Single-residue changes in a nanobody designed against a bacterial thioredoxin domain-containing protein

Target, a bacterial thioredoxin domain-containing protein: MRELRAAGRPVFVNFTAAWCITCQVNDRVALSTANTRQLFSARSVAYLVADWTRHDPAITRQLERYGRSGVPLYLLYSPTTETPVVLPQLLTEDRVAQALNTL

Starting binder, a 122-residue nanobody (VHH): EVQLQASGGGFVQPGGSLRLSCAASGATSRVRYMGWFRQAPGKEREFVSAISRRNPDAHYYADSVKGRFTISRDNSKNTVYLQMNSLRAEDTATYYCAWLVADDDDDVTEYWGQGTQVTVSS

Here is the predicted structure of the unmutated complex.
């Protein structure tokens, strides 16, 4: 992740789990759509998945850093700021687009 | 608070059908999505299907069940259904219904039923 930001790319981090209802809905409604994929491509956004299905301790510590004991968590890192934008837990394509417009 | 009661599981031969039901009680006015997950022994719980409370055309399926399973809901009864056709041995699992509630800030709460066993065996 840090190497991608150093290369000047925005980074979208999707904290998710296979058993997570909200995560699976958001993926199908807002993240894995053609419109959103085109927006990520147009902005050179690196899309990363933090898979918490088995409660990986490193991912657990990252969630706790943002006051979360579970998924989903969506972070958008600008290449120029240290603090990411935290997206809503329930996503739409428009909400993802709005977050990208802050870059 | 939402409380969920799942039913309709059982034993069926390959190629058979079952219909699962999940009835909700409690504060259901902010429910956004209702769905089904399943877990086979030794495997992680996996997504099966989901449907929007507000838009019946907004429904989603795992690739492994598309064309065989149909999700539906009856909002007047606060109930979600899963019609499972052309059942296969790999569909054997405990099936859990799940309801997604969101507040005005879109912070979400997920509610789970206790599960109902589906066994597909000759």
């Amino acid at each position: 992740m840090r190497e991608l930001r150093a290369a000047g790319r925005p980074v979208f981090v999707n904290f998710t789990a296979a058993w997570c209802i909200t995560c699976q809905v958001n993926d199908r409604v807002a993240l894995s759509t053609a419109n959103t994929r085109q927006l990520f491509s147009a902005r050179s956004v690196a899309y990363l998945v933090a898979d918490w299905t088995r409660h990986d301790p490193a991912i657990t510590r990252q969630l706790e850093r943002y006051g979360r004991s579970g998924v989903p968590l969506y972070l958008l890192y600008s290449p120029t700021t240290e603090t990411p934008v935290v997206l809503p837990q329930l996503l739409t394509e428009d909400r993802v687009a709005q977050a990208l417009n802050t870059l | 608070e939402v409380q969920l009661q799942a039913s309709g599981g059982g034993f069926v031969q390959p190629g058979g059908s079952l219909r699962l039901s999940c009835a909700a009680s409690g504060a259901t006015s902010r429910v956004r999505y209702m769905g089904w997950f399943r877990q086979a022994p030794g495997k992680e719980r996996e997504f099966v299907s989901a449907i929007s409370r507000r838009n019946p055309d907004a429904h989603y399926y795992a690739d492994s069940v598309k064309g065989r399973f149909t999700i539906s809901r009856d909002n007047s009864k606060n109930t979600v259904y899963l019609q499972m056709n052309s059942l296969r041995a790999e569909d054997t699992a405990t099936y859990y219904c799940a309801w997604l509630v969101a507040d005005d800030d879109d912070d979400v709460t997920e509610y789970w039923g206790q599960g109902t066993q589906v066994t597909v065996s000759s």

Residues are numbered sequentially along each chain, not by an antibody scheme. The site on the target centres on a helical face bearing I21, T22, Q24, V25, R28 and V29 and a loop running from L87 to T92, with R95 on a helix just beyond. In the starting binder, framework residues F37, F47, Y60 and W112 lie against the helical face. CDR1 contributes R32 and Y33, and CDR3 contributes A98, L100, D106, V108 and E110. All structures and differences in binding described here are computed, not measured. Each candidate is compared with the parent sequence, meaning the best design at that point.

The first candidate changes A to T at position 102, in CDR3. The prediction is neither gain nor loss. Alanine only grazes target L90, and threonine does the same, so the added hydroxyl and methyl groups appear to find no partner. A102 is retained.

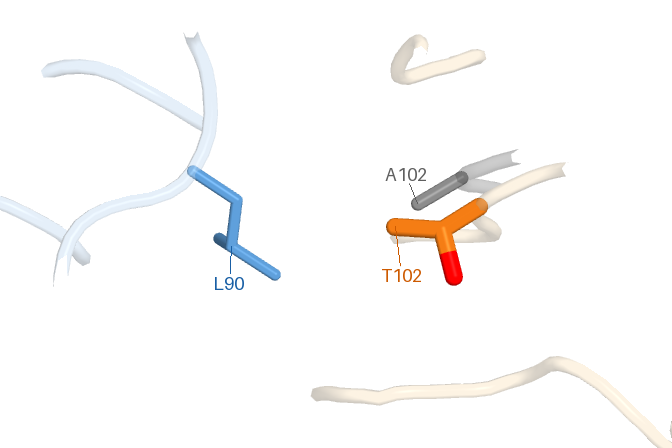
A to T at binder position 102 beside target L90, with the old side chain in gray, the new one in orange and the target in blue. In every panel, a dashed line is a polar contact in that particular model; the discussion ignores those that don't recur across predictions.

The next candidate changes R to E at position 32, in CDR1. Its computed affinity improves over that of the parent sequence. Both side chains rest against target L90, but glutamate also forms a salt bridge with target R95, a positive residue that arginine would tend to repel. The rest of the interface shifts as well. Binder Y33 gains a hydrogen bond to the backbone of target L91, binder F47 gains a backbone hydrogen bond to target Q24, and binder F37 moves from target Q24 to V25. Binder E44 and A98 lose contact with target T53 and I21, respectively. The benefit probably reflects the charge pairing together with this resettling, and E32 is carried forward.

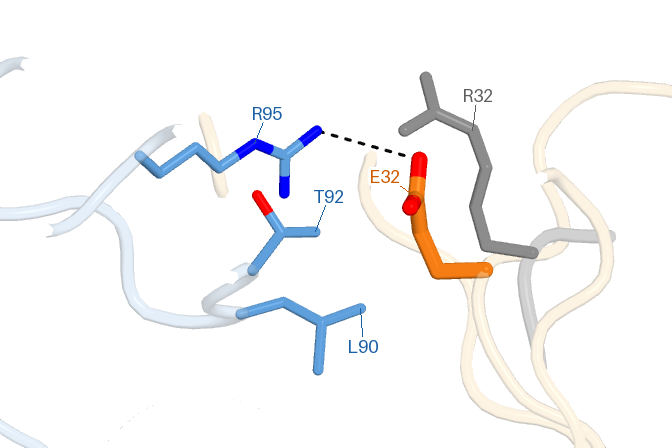
R to E at binder position 32 with target L90, T92 and R95, the old binder overlaid on the new pose.

On the E32 parent sequence, L is changed to Y at position 100, in CDR3. In the model, this looks like a large step backward. Leucine touches target V25 and L90, linking nonpolar residues of the helix and the loop. The tyrosine variant cannot be placed reliably on the target, so its contacts are unknown, although a long, rigid ring may fit this space poorly. L100 stays.

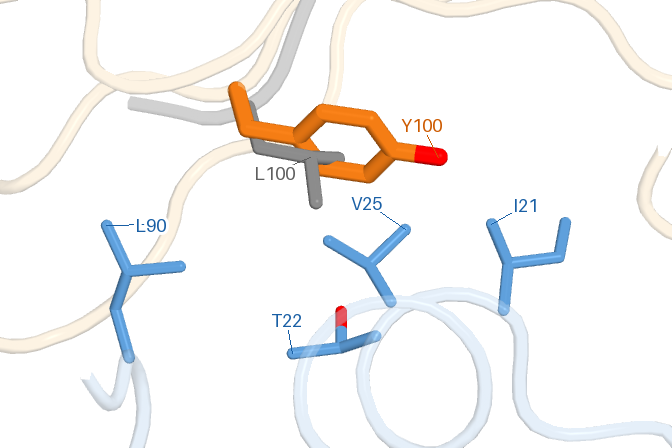
L to Y at binder position 100, with target I21, T22, V25 and L90.

Changing D to P at position 106, also in CDR3, gives a binder predicted to be about equal to the parent sequence. Aspartate lies against target P88, whereas proline only brushes target R68 and Q89. A close approach between two positive residues, binder R54 and target R95, also disappears. These effects may offset each other or may both be minor. The change is not kept.

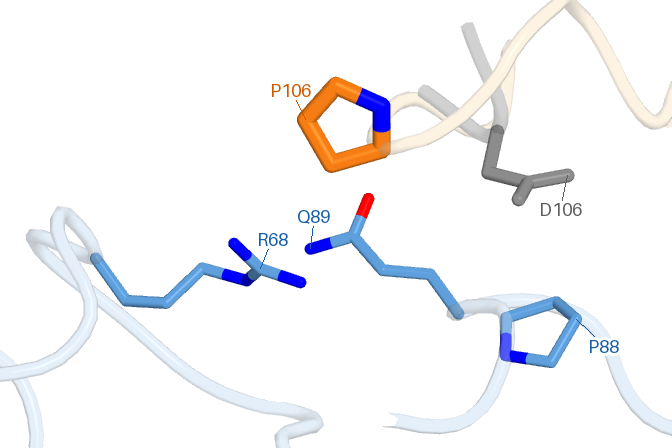
D to P at binder position 106, with target R68, P88 and Q89.

The candidate with Y to P at position 33, in CDR1, is predicted to bind far worse and is dropped. Tyrosine contacts target V25, V29 and L90 and hydrogen-bonds to the backbone of target L91. With proline, no dependable binding geometry emerges. Proline lacks both the aromatic ring and the hydroxyl, and it may also distort the CDR1 backbone.

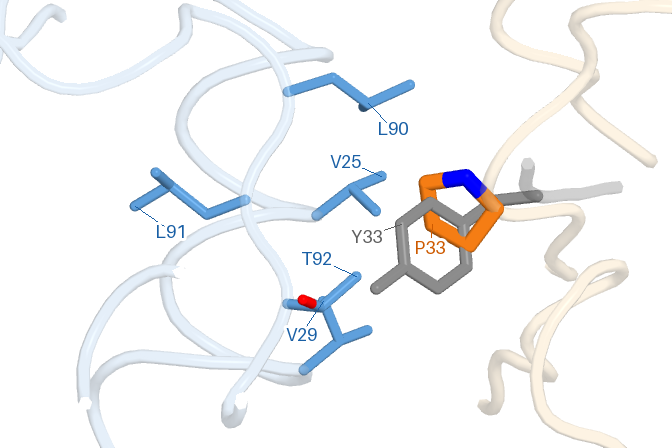
Y to P at binder position 33, with target V25, V29, L90, L91 and T92.

With D to E at position 107, in CDR3, computed affinity is on par with that of the parent sequence. Either acid makes only glancing contact with target Q89, and the extra methylene reaches nothing new. D107 remains.

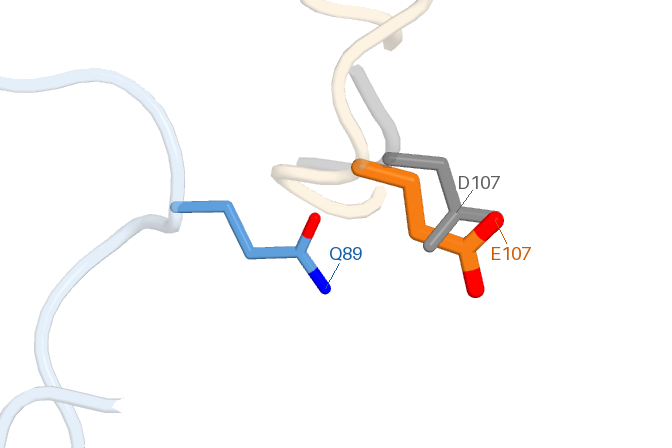
D to E at binder position 107, with target Q89.

Another candidate changes Y to F at position 33. The prediction points to a large setback. Phenylalanine preserves the ring contacts with target V25, V29 and L90 but has no hydroxyl to bond with the backbone of target L91. Because the two side chains differ only in that group, the result suggests that this hydrogen bond is a major anchor and that ring packing alone is insufficient. Y33 is retained.

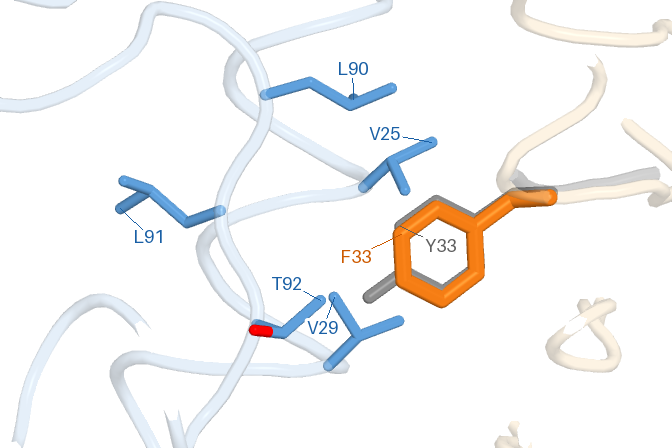
Y to F at binder position 33, with target V25, V29, L90, L91 and T92.

The change of A to T at position 102 is repeated, now in the presence of E32. Modelled binding is essentially no different from that of the parent sequence. In this background both alanine and threonine sit against target L90. The variant adds a hydrogen bond between binder D107 and target Q89 without evident benefit, and it is not adopted.

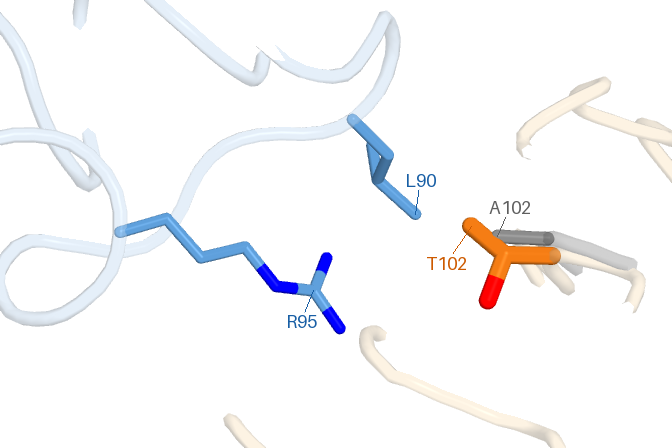
A to T at binder position 102, with target L90 and R95.

The candidate with L to W at position 100 is predicted to bind much worse and is discarded. Tryptophan keeps the contacts of leucine with target V25 and L90, extends to target I21 and T22, and hydrogen-bonds to T22. Binder D107 also gains a hydrogen bond to target Q89, and binder R54 no longer sits close to target R95. However, binder F47 loses both its backbone hydrogen bond to target Q24 and its contact with target V25. One reading is that the bulky indole gains its contacts by wedging the framework away from the helix.

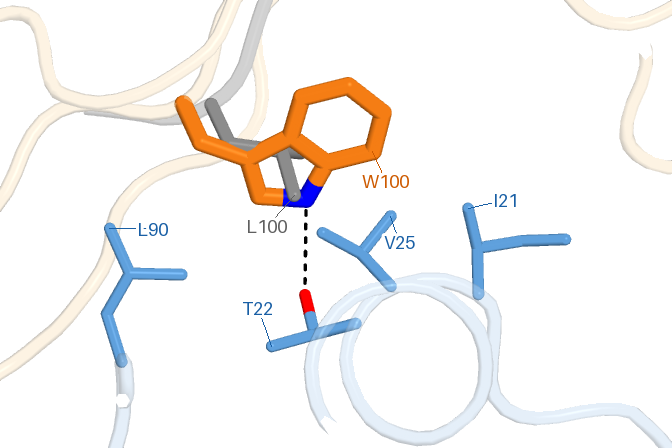
L to W at binder position 100, with target I21, T22, V25 and L90.

Next, E is changed to Y at position 110, in CDR3. In silico, affinity improves over the parent sequence. Like glutamate, tyrosine lies against target I21 and hydrogen-bonds to both the backbone and the side chain of target T22. Elsewhere, binder Y33 loses contact with target V25, and binder V108 with target T22. The contacts alone do not explain the gain, but the ring may offer I21 a better nonpolar surface than glutamate does. Y110 is carried forward alongside E32.

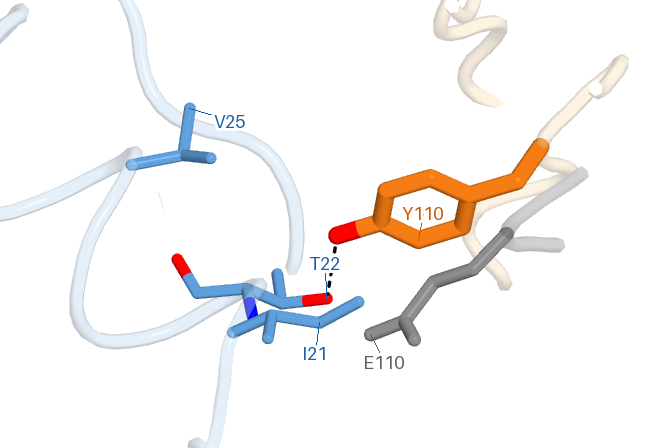
E to Y at binder position 110, with target I21, T22 and V25.

On this new parent sequence, Y is changed to N at position 110. As modelled, the mutant looks like a large step backward. Asparagine keeps a hydrogen bond to target T22 but loses the bond to its backbone and the contact with target I21. Binder R45 now meets target I21 and makes a backbone hydrogen bond to target Q24, and binder Y33 regains target V25, while binder Y60 loses target R28. A short polar side chain probably leaves I21 poorly covered despite these adjustments. Y110 stays.

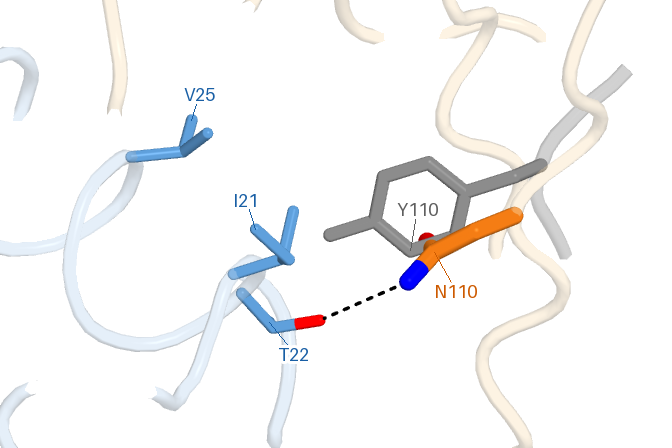
Y to N at binder position 110, with target I21, T22 and V25.

Changing Y to I at position 110 yields a binder predicted to be about as strong as the parent sequence. Isoleucine makes no hydrogen bonds to target T22 but stays in contact with target I21. Binder R45 and Y33 gain the same contacts as in the asparagine variant, and binder Y60 keeps target R28. The comparison suggests that nonpolar contact with I21 matters more here than hydrogen bonding to T22. With no clear gain, the parent sequence is unchanged.

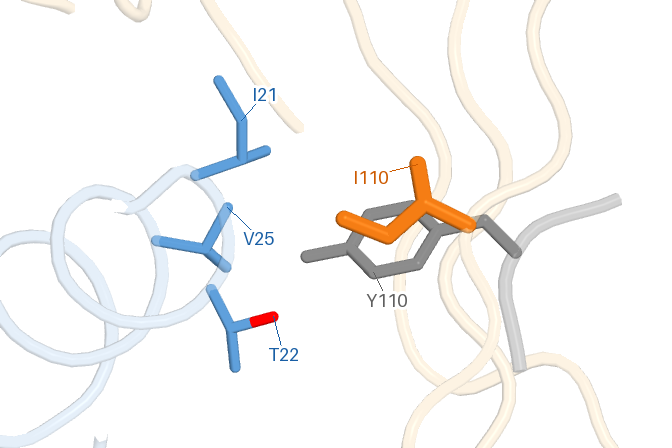
Y to I at binder position 110, with target I21, T22 and V25.

The change of L to Y at position 100 is repeated, now with Y110 present. The candidate is predicted to bind far worse and is dropped. This time tyrosine is placed against target V25 and L90, just as leucine is. Binder Y110 gains packing against target T22, but binder Y60 loses target R28. These small differences do not fully explain the loss, although, as with tryptophan, a larger residue at position 100 coincides with a lost framework contact on the helix.

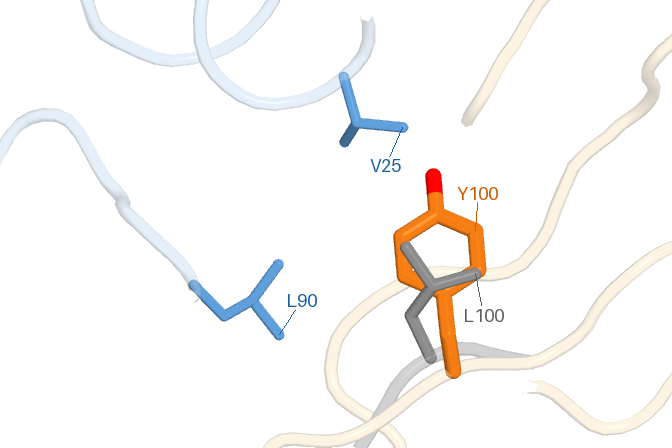
L to Y at binder position 100, with target V25 and L90.

With Y to K at position 33, computed affinity declines sharply relative to the parent sequence. There, tyrosine touches target V29 and L90 and bonds to the backbone of target L91, whereas the lysine variant has no well-defined placement. Lysine can donate hydrogen bonds, but its flexible, charged side chain is probably ill suited to these nonpolar surroundings. The change is rejected.

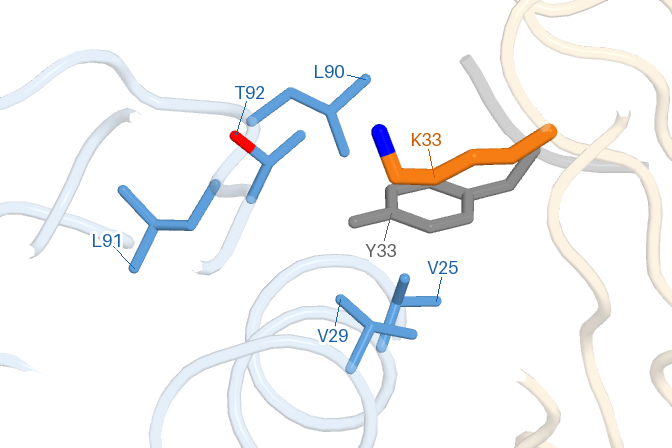
Y to K at binder position 33 with target V25, V29, L90, L91 and T92, the variant overlaid on the pose of the earlier design.

A further candidate changes Y to T at position 33. By prediction, it looks like a major setback. Its position on the target is uncertain, so no contacts can be assigned. Threonine has a hydroxyl, but it is presumably too short to deliver that group to target L91 or to cover target V29 and L90. Y33 remains.

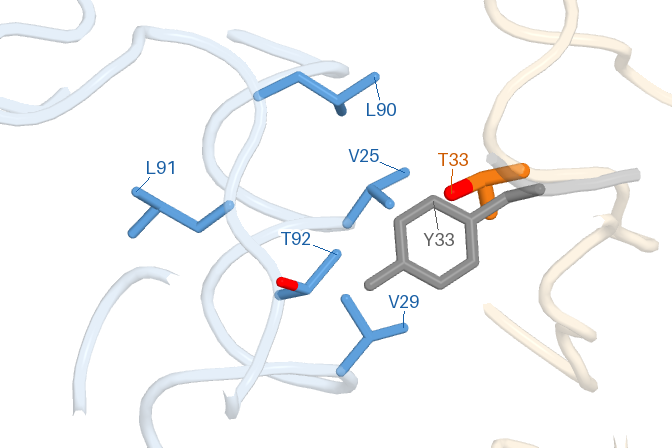
Y to T at binder position 33, with target V25, V29, L90, L91 and T92.

Changing Y to S at position 110 gives a binder predicted to be far weaker than the parent sequence. Serine makes no persistent contact with the target, giving up both the packing against I21 and the hydrogen bonds to T22. The surrounding shifts match those seen with asparagine, including the separation of binder Y60 from target R28. This again suggests a need for nonpolar bulk beside I21, and the change is not kept.

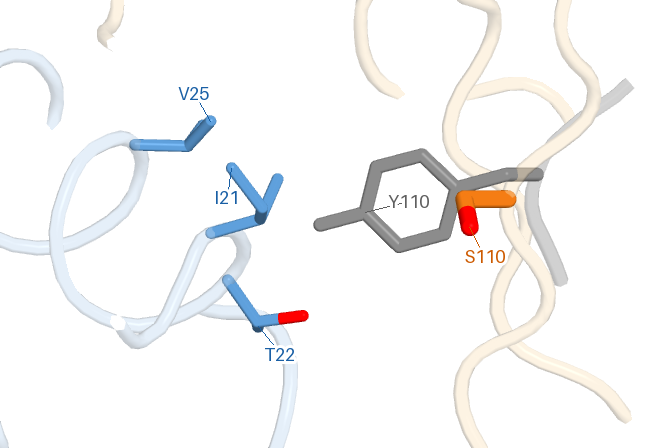
Y to S at binder position 110, with target I21, T22 and V25.

The candidate with D to L at position 106 shows no appreciable gain or loss in predicted binding. In this parent sequence, aspartate forms a salt bridge with target R68, lies against target P88 and hydrogen-bonds with target Q89. Leucine loses the salt bridge and the P88 contact but still bonds to Q89 through its own backbone. Binder Y33 gains contact with target T92, while binder V108 loses contact with target Q89. Together with the proline result, this suggests that the side chain at position 106 matters little. D106 is retained.

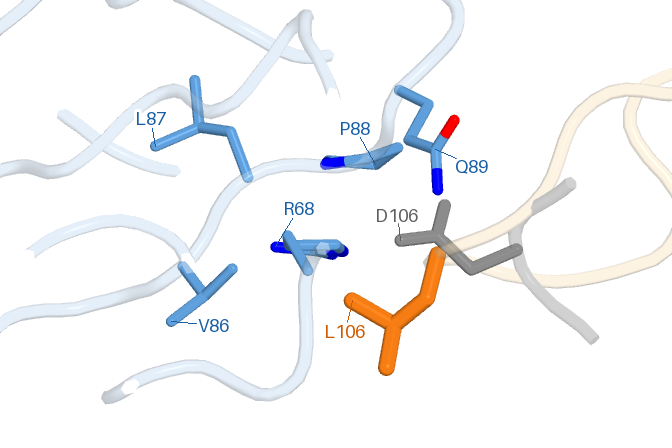
D to L at binder position 106, with target R68, V86, L87, P88 and Q89.

The best design overall carries two changes, R to E at position 32 and E to Y at position 110. It is predicted to bind far better than the starting binder, and its interface is modelled with confidence.

Final binder: EVQLQASGGGFVQPGGSLRLSCAASGATSRVEYMGWFRQAPGKEREFVSAISRRNPDAHYYADSVKGRFTISRDNSKNTVYLQMNSLRAEDTATYYCAWLVADDDDDVTYYWGQGTQVTVSS

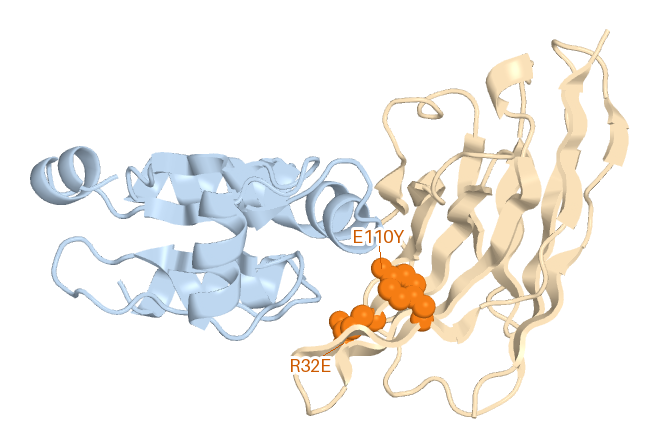
The final complex, with the target in pale blue, the binder in pale orange and the changed side chains, E32 and Y110, as orange spheres.

The predictions favor a binder that covers the nonpolar target residues I21, V25, V29 and L90 and adds a few well-placed polar contacts. At binder position 32 they favor glutamate over arginine, probably because it pairs with target R95. At position 33 they favor tyrosine, whose ring lies on target V29 and L90 while its hydroxyl reaches the backbone of target L91. Position 100 is best served, among the residues tried, by leucine between target V25 and L90. Position 110 calls for a sizeable hydrophobic side chain against target I21, with tyrosine and isoleucine about equal. Binder framework residues F37, F47, Y60 and W112 cover the helical face, although their contribution is not tested directly, and positions 102, 106 and 107 tolerate the changes tried without benefit. The predictions argue against replacing Y33, even with phenylalanine, against large aromatic residues at position 100, and against small polar residues at position 110.